A tryptophan at the very end of the chain is the most distinctive residue of this site on the Mss4-like protein from Plectosphaerella. The binder is a nanobody, with three variable loops called CDR1, CDR2 and CDR3. All structures and binding changes described here are a model's predictions, not observations.

Target sequence: MAALIARCYCGDTTVTLPNTPKTASRCNCSFCARAGAVWAYFPAGTLRIEAKSGRNAASTDGTRSHYFCGRCGMHTHGDIPNYGNSTEEQGGRVEKVNLNMVDHLDWTTVTVEDVDGKNLW

Starting nanobody: QVQLQESGGGLVQPGGSLTLSCAASGYTDSLLAMGWFRQAPGKENEGVAAIRTVRGTTTYADSVKGRFTISRDNAKDTVYLRMNSLKPEDTAIYYCASLHIDLEESFLTNYWGQGTQVTVSS

Folding the sequences together gives this model.
Amino acid sequence: MAALIARCYCGDTTVTLPNTPKTASRCNCSFCARAGAVWAYFPAGTLRIEAKSGRNAASTDGTRSHYFCGRCGMHTHGDIPNYGNSTEEQGGRVEKVNLNMVDHLDWTTVTVEDVDGKNLW
Amino acid sequence: QVQLQESGGGLVQPGGSLTLSCAASGYTDSLLAMGWFRQAPGKENEGVAAIRTVRGTTTYADSVKGRFTISRDNAKDTVYLRMNSLKPEDTAIYYCASLHIDLEESFLTNYWGQGTQVTVSS
């Protein structure tokens, strides 16, 4: 399958996905609502990221990263901790990409899961 | 397949205490957080407290801060909500919730318990 490219408005940040994901998530928390993001999640090392002027809007406890373009302000990608089915399994990161950054994405091929956590998640 | 079993609700007088518990089972994906939400008659559902699996970071609604404590027993995948100094406005159905990530399908999702009633009245 052809690779998919997400890019910020000015083009300084690109994120290459190996394929179009079948599902994605939209969280209703204050950050995600303001970022206008629909996230797809991948194991660390899956996404190819080129970010000339990226900045990190890290979560309050520093464990989650929300990267945005320092030139145009678009939230493009991020990462979060990955624990298996236990809290202390192998430390690692899960990468995420904002699918709204993909030009001309065929949204009929993507099921969007709404995550209702208000501001607790 | 994910199951959330809540317990501990009931009737209590103002100023009293109550502890809710919720056990999670039946999941194979990654558990990121557990928490409690509540819905009072005629009001919208609101978040009460949450605890993340990473570092055990807790979050509380302003209305319960200082009175409620969330904790997690990692060995049993169980969270507890200790509620002290209860007020009539704490009367609600309390729902346990869990947040999971499925890397095979590239998404997050919530699961919800069936709810347990807490009533605070004289």

## Variant 1: position 33

Swapping the binder's Ala33 to Phe in CDR1 is predicted to be damaging. The model places neither this variant nor the starting design reliably on the target, so contacts cannot explain the result.

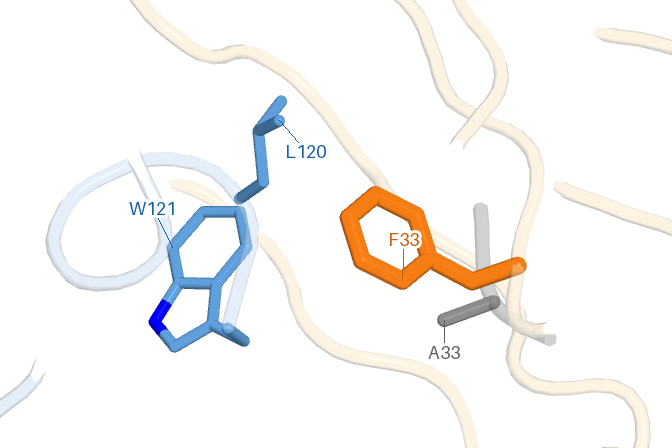
Ala33 to Phe near target Leu120 and Trp121, with the old side chain gray, the new one orange and target residues blue. Each close-up shows one of several predicted models, with close polar atoms joined by dashes; the discussion ignores those that don't recur across predictions.

## Variant 2: positions 53, 99 and 108

Thr53 to Gln in CDR2, with Leu99 to Lys and Leu108 to Tyr in CDR3, scores below the start. Losing aliphatic side chains may cost hydrophobic packing, but no dependable structure supports that inference.

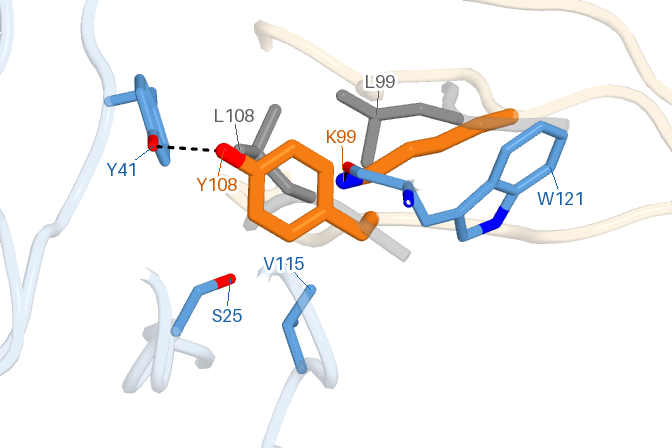
Leu108 to Tyr and Leu99 to Lys, with target Ser25, Tyr41, Val115 and Trp121.

## Variant 3: positions 106, 107 and 110

Ser106 to Tyr, Phe107 to Asn and Asn110 to Ile are together predicted to be tolerated. CDR3 now finds a definite position: Tyr106 lies against target Tyr41, Phe42, Pro43 and Val94, Asn107 against target Thr23, and Ile110 against target Trp121. These contacts bring no clear gain, so the start remains the best design so far.

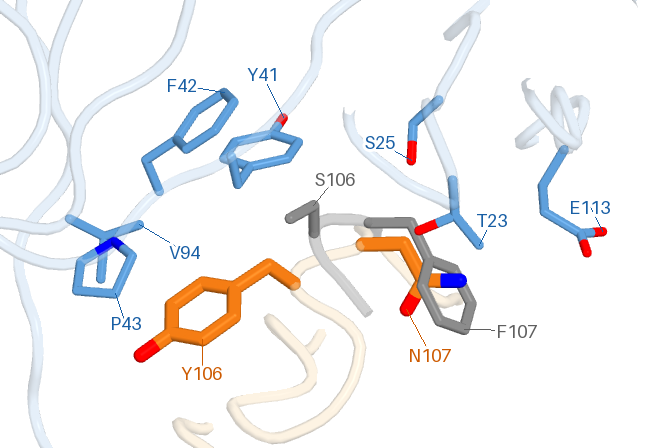
Ser106 to Tyr and Phe107 to Asn, with target Thr23, Tyr41, Phe42, Pro43 and Val94.

## Variant 4: positions 106, 108 and 110

With Ser106 to Val, Leu108 to Asn and Asn110 to Trp, the nanobody is less likely to bind than the start, by the model. Its placement is uncertain, leaving no structural explanation for these CDR3 swaps.

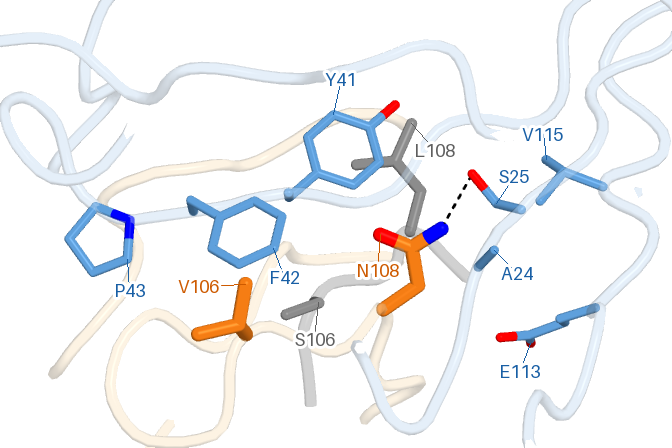
Ser106 to Val and Leu108 to Asn, with target Ser25, Tyr41, Phe42 and Val115.

## Variant 5: positions 107 and 109

Phe107 to His with Thr109 to Asn scores about level with the start. The more polar ring of His107 hydrogen-bonds to target Thr23 and rests against it and Ala24, while the binder's Asn109 finds no lasting partner. Neither swap is kept.

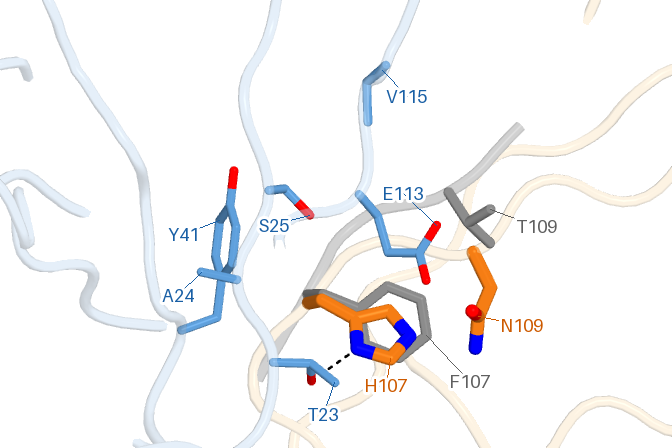
Phe107 to His and Thr109 to Asn, with target Thr23, Ala24 and Glu113.

## Variant 6: positions 106 and 107

Pairing Ser106 to Val with Phe107 to Tyr is computed to be unfavorable against the start. One CDR3 position loses a hydroxyl and its neighbor gains one, but the complex is too uncertain to show which matters.

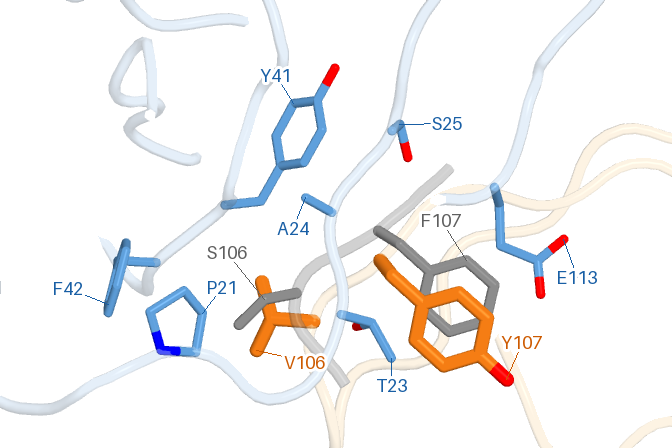
Ser106 to Val and Phe107 to Tyr, with target Thr23, Tyr41, Phe42 and Glu113.

## Variant 7: positions 54 and 98

Val54 to Leu in CDR2 and Ser98 to Leu in CDR3 are predicted to boost binding. Unlike the start, this variant settles onto the target. Leu54 lies against target Thr63 and Tyr83, while Leu98 only grazes target Leu120. Leucine's longer reach toward the tyrosine ring may help, or Leu98 may shape CDR3; the effects cannot be separated. Both swaps carry forward into the best design so far.

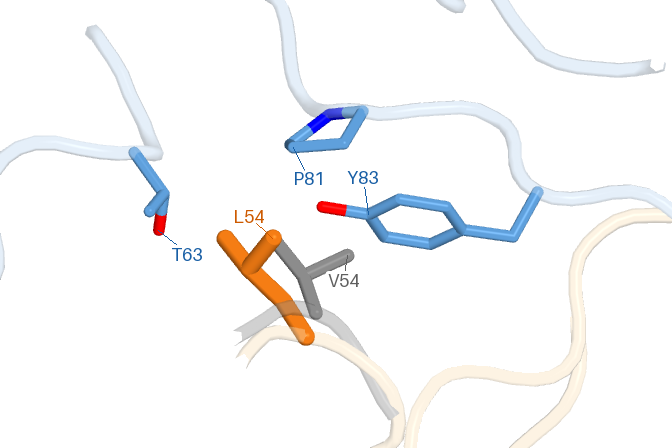
Val54 to Leu, with target Thr63, Pro81 and Tyr83.

## Variant 8: positions 103 and 110

Leu103 to Gly with Asn110 to Lys scores far below variant 7. Previously, Leu103 nestled among target Tyr41, Phe42, Pro43 and Val94, and Asn110 hydrogen-bonded to the backbone of target Asp116. Now the nanobody has no reliable placement. Glycine plausibly vacates the hydrophobic patch and loosens CDR3, though lysine may share the blame.

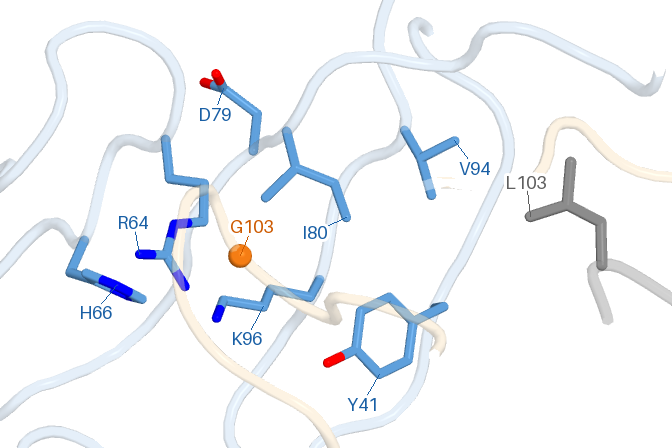
Leu103 to Gly laid onto the earlier design's pose, with target Tyr41, Ile80 and Val94.

## Variant 9: positions 29 and 106

Asp29 to Ser in CDR1 plus Ser106 to Asp is predicted to diminish binding sharply. Asp29 only brushed target Asn82 and Gly84, whereas Ser106 hydrogen-bonded to the backbone of target Tyr41 through both its backbone and side chain. The modelled complex becomes uncertain, perhaps because a charge is costly so close to that strand. Variant 7 stays.

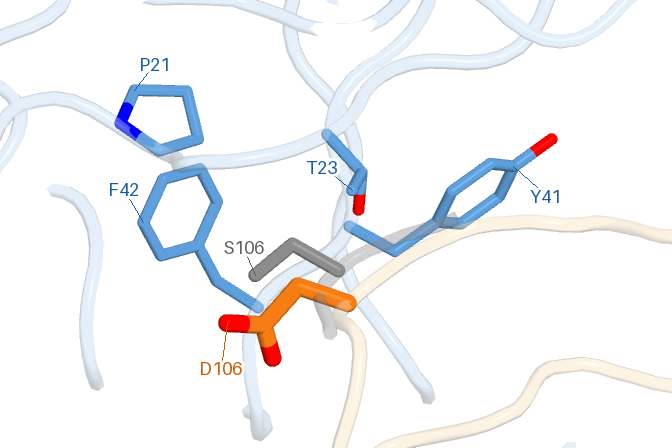
Ser106 to Asp, with target Pro21, Thr23, Tyr41 and Phe42.

## Variant 10: positions 30, 52 and 108

Ser30 to Asn, Arg52 to Lys and Leu108 to Phe, one in each loop, are computed to be strongly unfavorable. In variant 7, Ser30 touches target Asn82, Arg52 lies against target Trp121 and hydrogen-bonds to its backbone, and Leu108 meets target Tyr41 and Val115. No dependable arrangement survives the swaps. Lysine may not reproduce arginine's bonding geometry, and phenylalanine may crowd the space leucine fills.

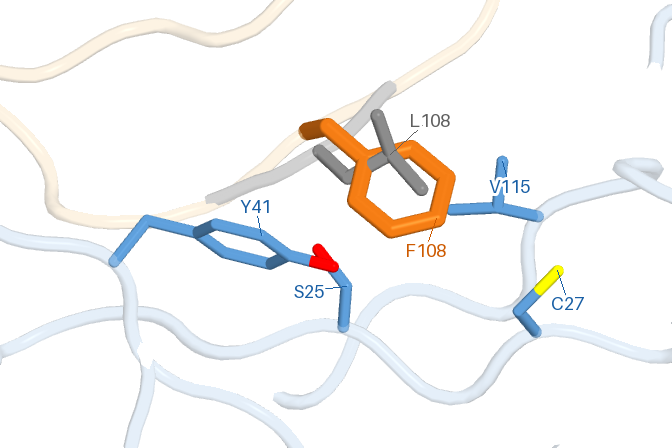
Leu108 to Phe, with target Ser25, Cys27, Tyr41 and Val115.

## Variant 11: position 105

On its own, Glu105 to Arg in CDR3 is predicted to be advantageous, giving a new best design so far. Both residues hydrogen-bond through their backbone to target Thr23, so contacts do not explain the gain. The charge reversal may alter longer-range electrostatics or the loop's preferred shape.

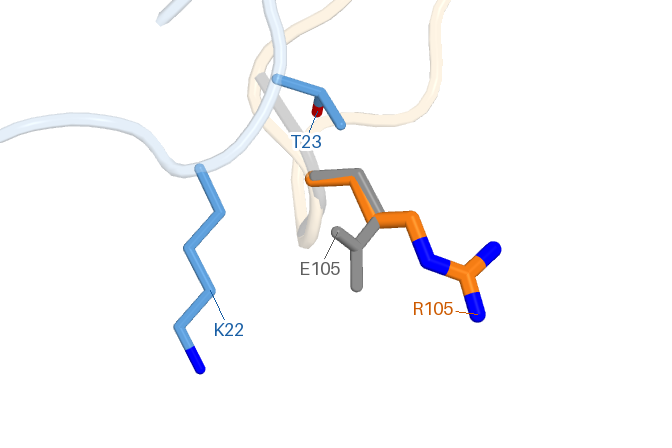
Glu105 to Arg, with target Lys22 and Thr23.

## Variant 12: positions 35 and 108

Gly35 to Ser in CDR1 and Leu108 to Ala leave the nanobody much less likely to bind than variant 11, by the model. Ala108 keeps the backbone hydrogen bond to target Ser25 and still touches Tyr41, but no longer reaches Val115. Ser35 meets target Leu120 more fully than glycine did, yet the binder's Ala33 and Phe37 lose target Leu120 and Asp116, respectively. Poorer packing in either region could be responsible.

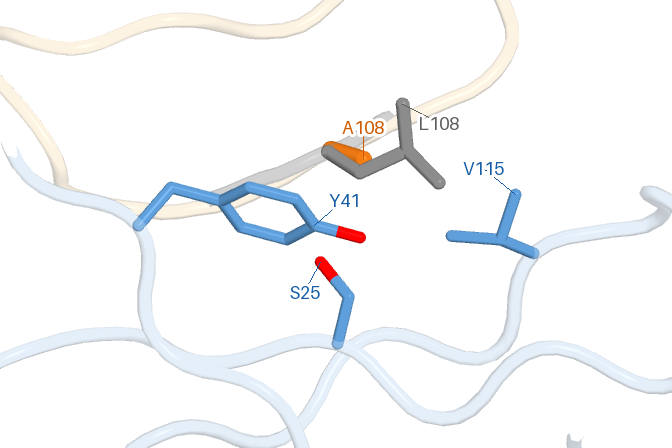
Leu108 to Ala, with target Ser25, Tyr41 and Val115.

## Variant 13: positions 106 and 110

Ser106 to Thr with Asn110 to Ser scores below variant 11. Thr106 keeps the backbone pairing with target Tyr41 and touches Phe42, but its hydroxyl switches from the backbone of Tyr41 to that of Thr23. The shorter Ser110 gives up asparagine's packing against target Val115 and Asp116 and its hydrogen bond to the latter, merely skimming Leu120. That target leucine also trades the binder's Ala33 for Ala97. The altered hydrogen bonds are a plausible cost.

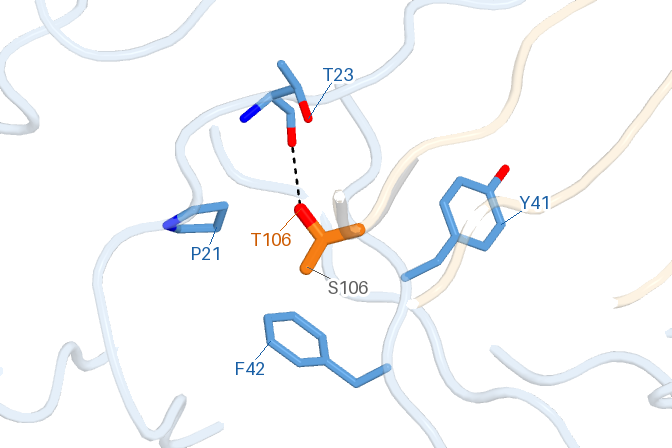
Ser106 to Thr, with target Pro21, Thr23, Tyr41 and Phe42.

## Variant 14: positions 32, 106 and 107

Leu32 to Ile in CDR1, Ser106 to Asn and Phe107 to Arg are computed to be favorable over variant 11, and all are kept. Ile32 retains leucine's contacts with target Tyr83 and Trp121. Asn106 preserves serine's hydrogen bonds to target Tyr41 while adding packing against Pro21 and Phe42. Arg107 exchanges phenylalanine's contacts with target Thr23, Ala24 and Glu113 for a salt bridge to that glutamate. The binder's Leu108 also reaches target Trp121. Charge pairing and fuller packing probably help, though no swap is isolated.

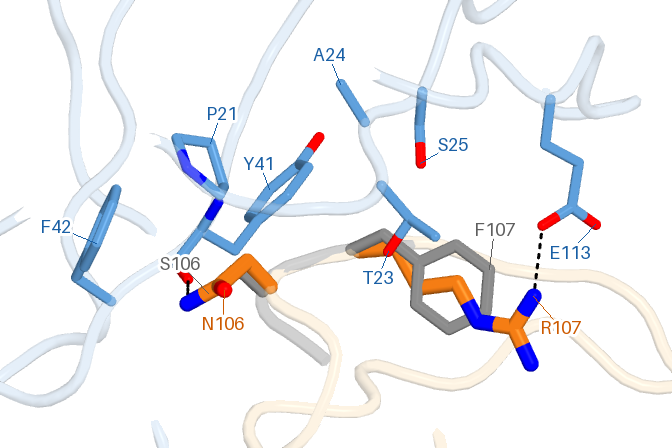
Ser106 to Asn and Phe107 to Arg, with target Pro21, Tyr41, Phe42 and Glu113.

## Variant 15: positions 31, 52 and 59

Leu31 to Phe in CDR1, with Arg52 to Ile and Thr59 to Arg in CDR2, is predicted to be severely damaging relative to variant 14. Ile52 loses arginine's hold on target Trp121. Where Thr59 grazed target Asn119, Arg59 engages target Leu120 and forms a salt bridge with Asp61, but approaches the target's like-charged Arg64.

The nanobody shifts, and the backbone partner of position 31 changes from target Gly84 to Tyr83. The binder's Ser30 loses its hydrogen bonds to both, and its Ile32 leaves target Trp121 for Ile80. New contacts from the binder's Ala33 and Phe37 to that tryptophan apparently cannot compensate.

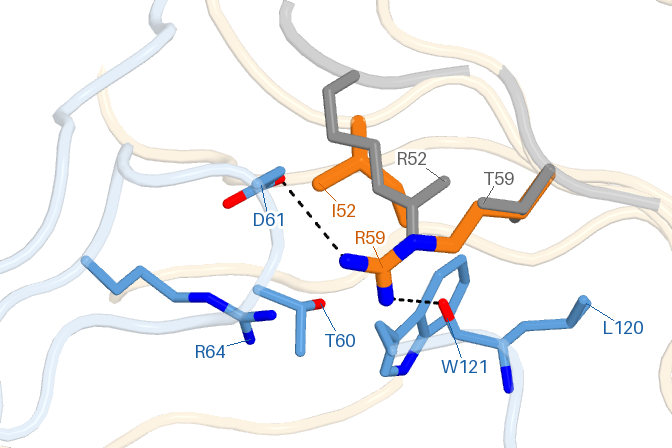
Thr59 to Arg and Arg52 to Ile, with the old binder laid onto the new pose beside target Asp61, Arg64, Leu120 and Trp121.

## The resulting design

Variant 14 is the best overall and scores far above the start, with moderate confidence in its predicted interface. It carries Leu32 to Ile, Val54 to Leu, Ser98 to Leu, Glu105 to Arg, Ser106 to Asn and Phe107 to Arg.

Final sequence: QVQLQESGGGLVQPGGSLTLSCAASGYTDSLIAMGWFRQAPGKENEGVAAIRTLRGTTTYADSVKGRFTISRDNAKDTVYLRMNSLKPEDTAIYYCALLHIDLERNRLTNYWGQGTQVTVSS

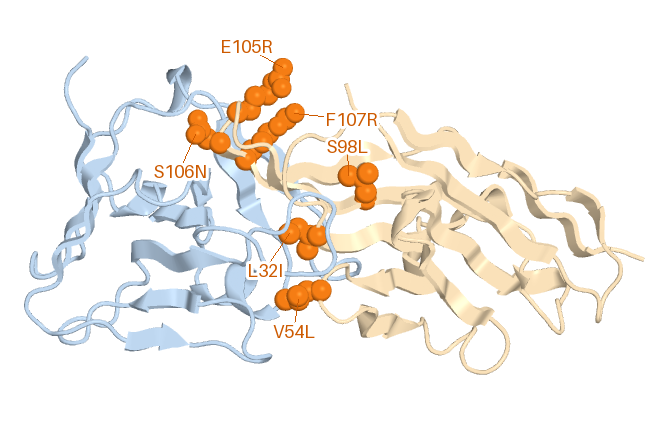
The final complex, with the target pale blue, the binder pale orange and side chains that differ from the start as orange spheres.

## What the target wants

Along the target's strands, the predictions favor a CDR3 that combines aliphatic packing with backbone hydrogen bonds. The binder's Leu103 and Leu108 both meet target Tyr41, while its Asn106 and Asn110 bond to the target backbone. Arginine is favored at binder position 105, the only gain traced to a single swap, and appears to suit 107, opposite target Glu113.

On the target's loops, the predictions favor nonpolar cover for Tyr83, Leu120 and Trp121, supplied by the binder's Ile32, Ala33, Phe37, Leu54 and Leu99. Its Arg52 adds a hydrogen bond to the terminal tryptophan.

In the binder, the predictions disfavor phenylalanine at 33, tried only in the starting design. They also weigh against replacing Arg52 or Leu108, glycine at 103, acidic or beta-branched residues at 106, and losing the hydrogen bond from Asn110. These latter cautions come from combined swaps, so each remains an inference.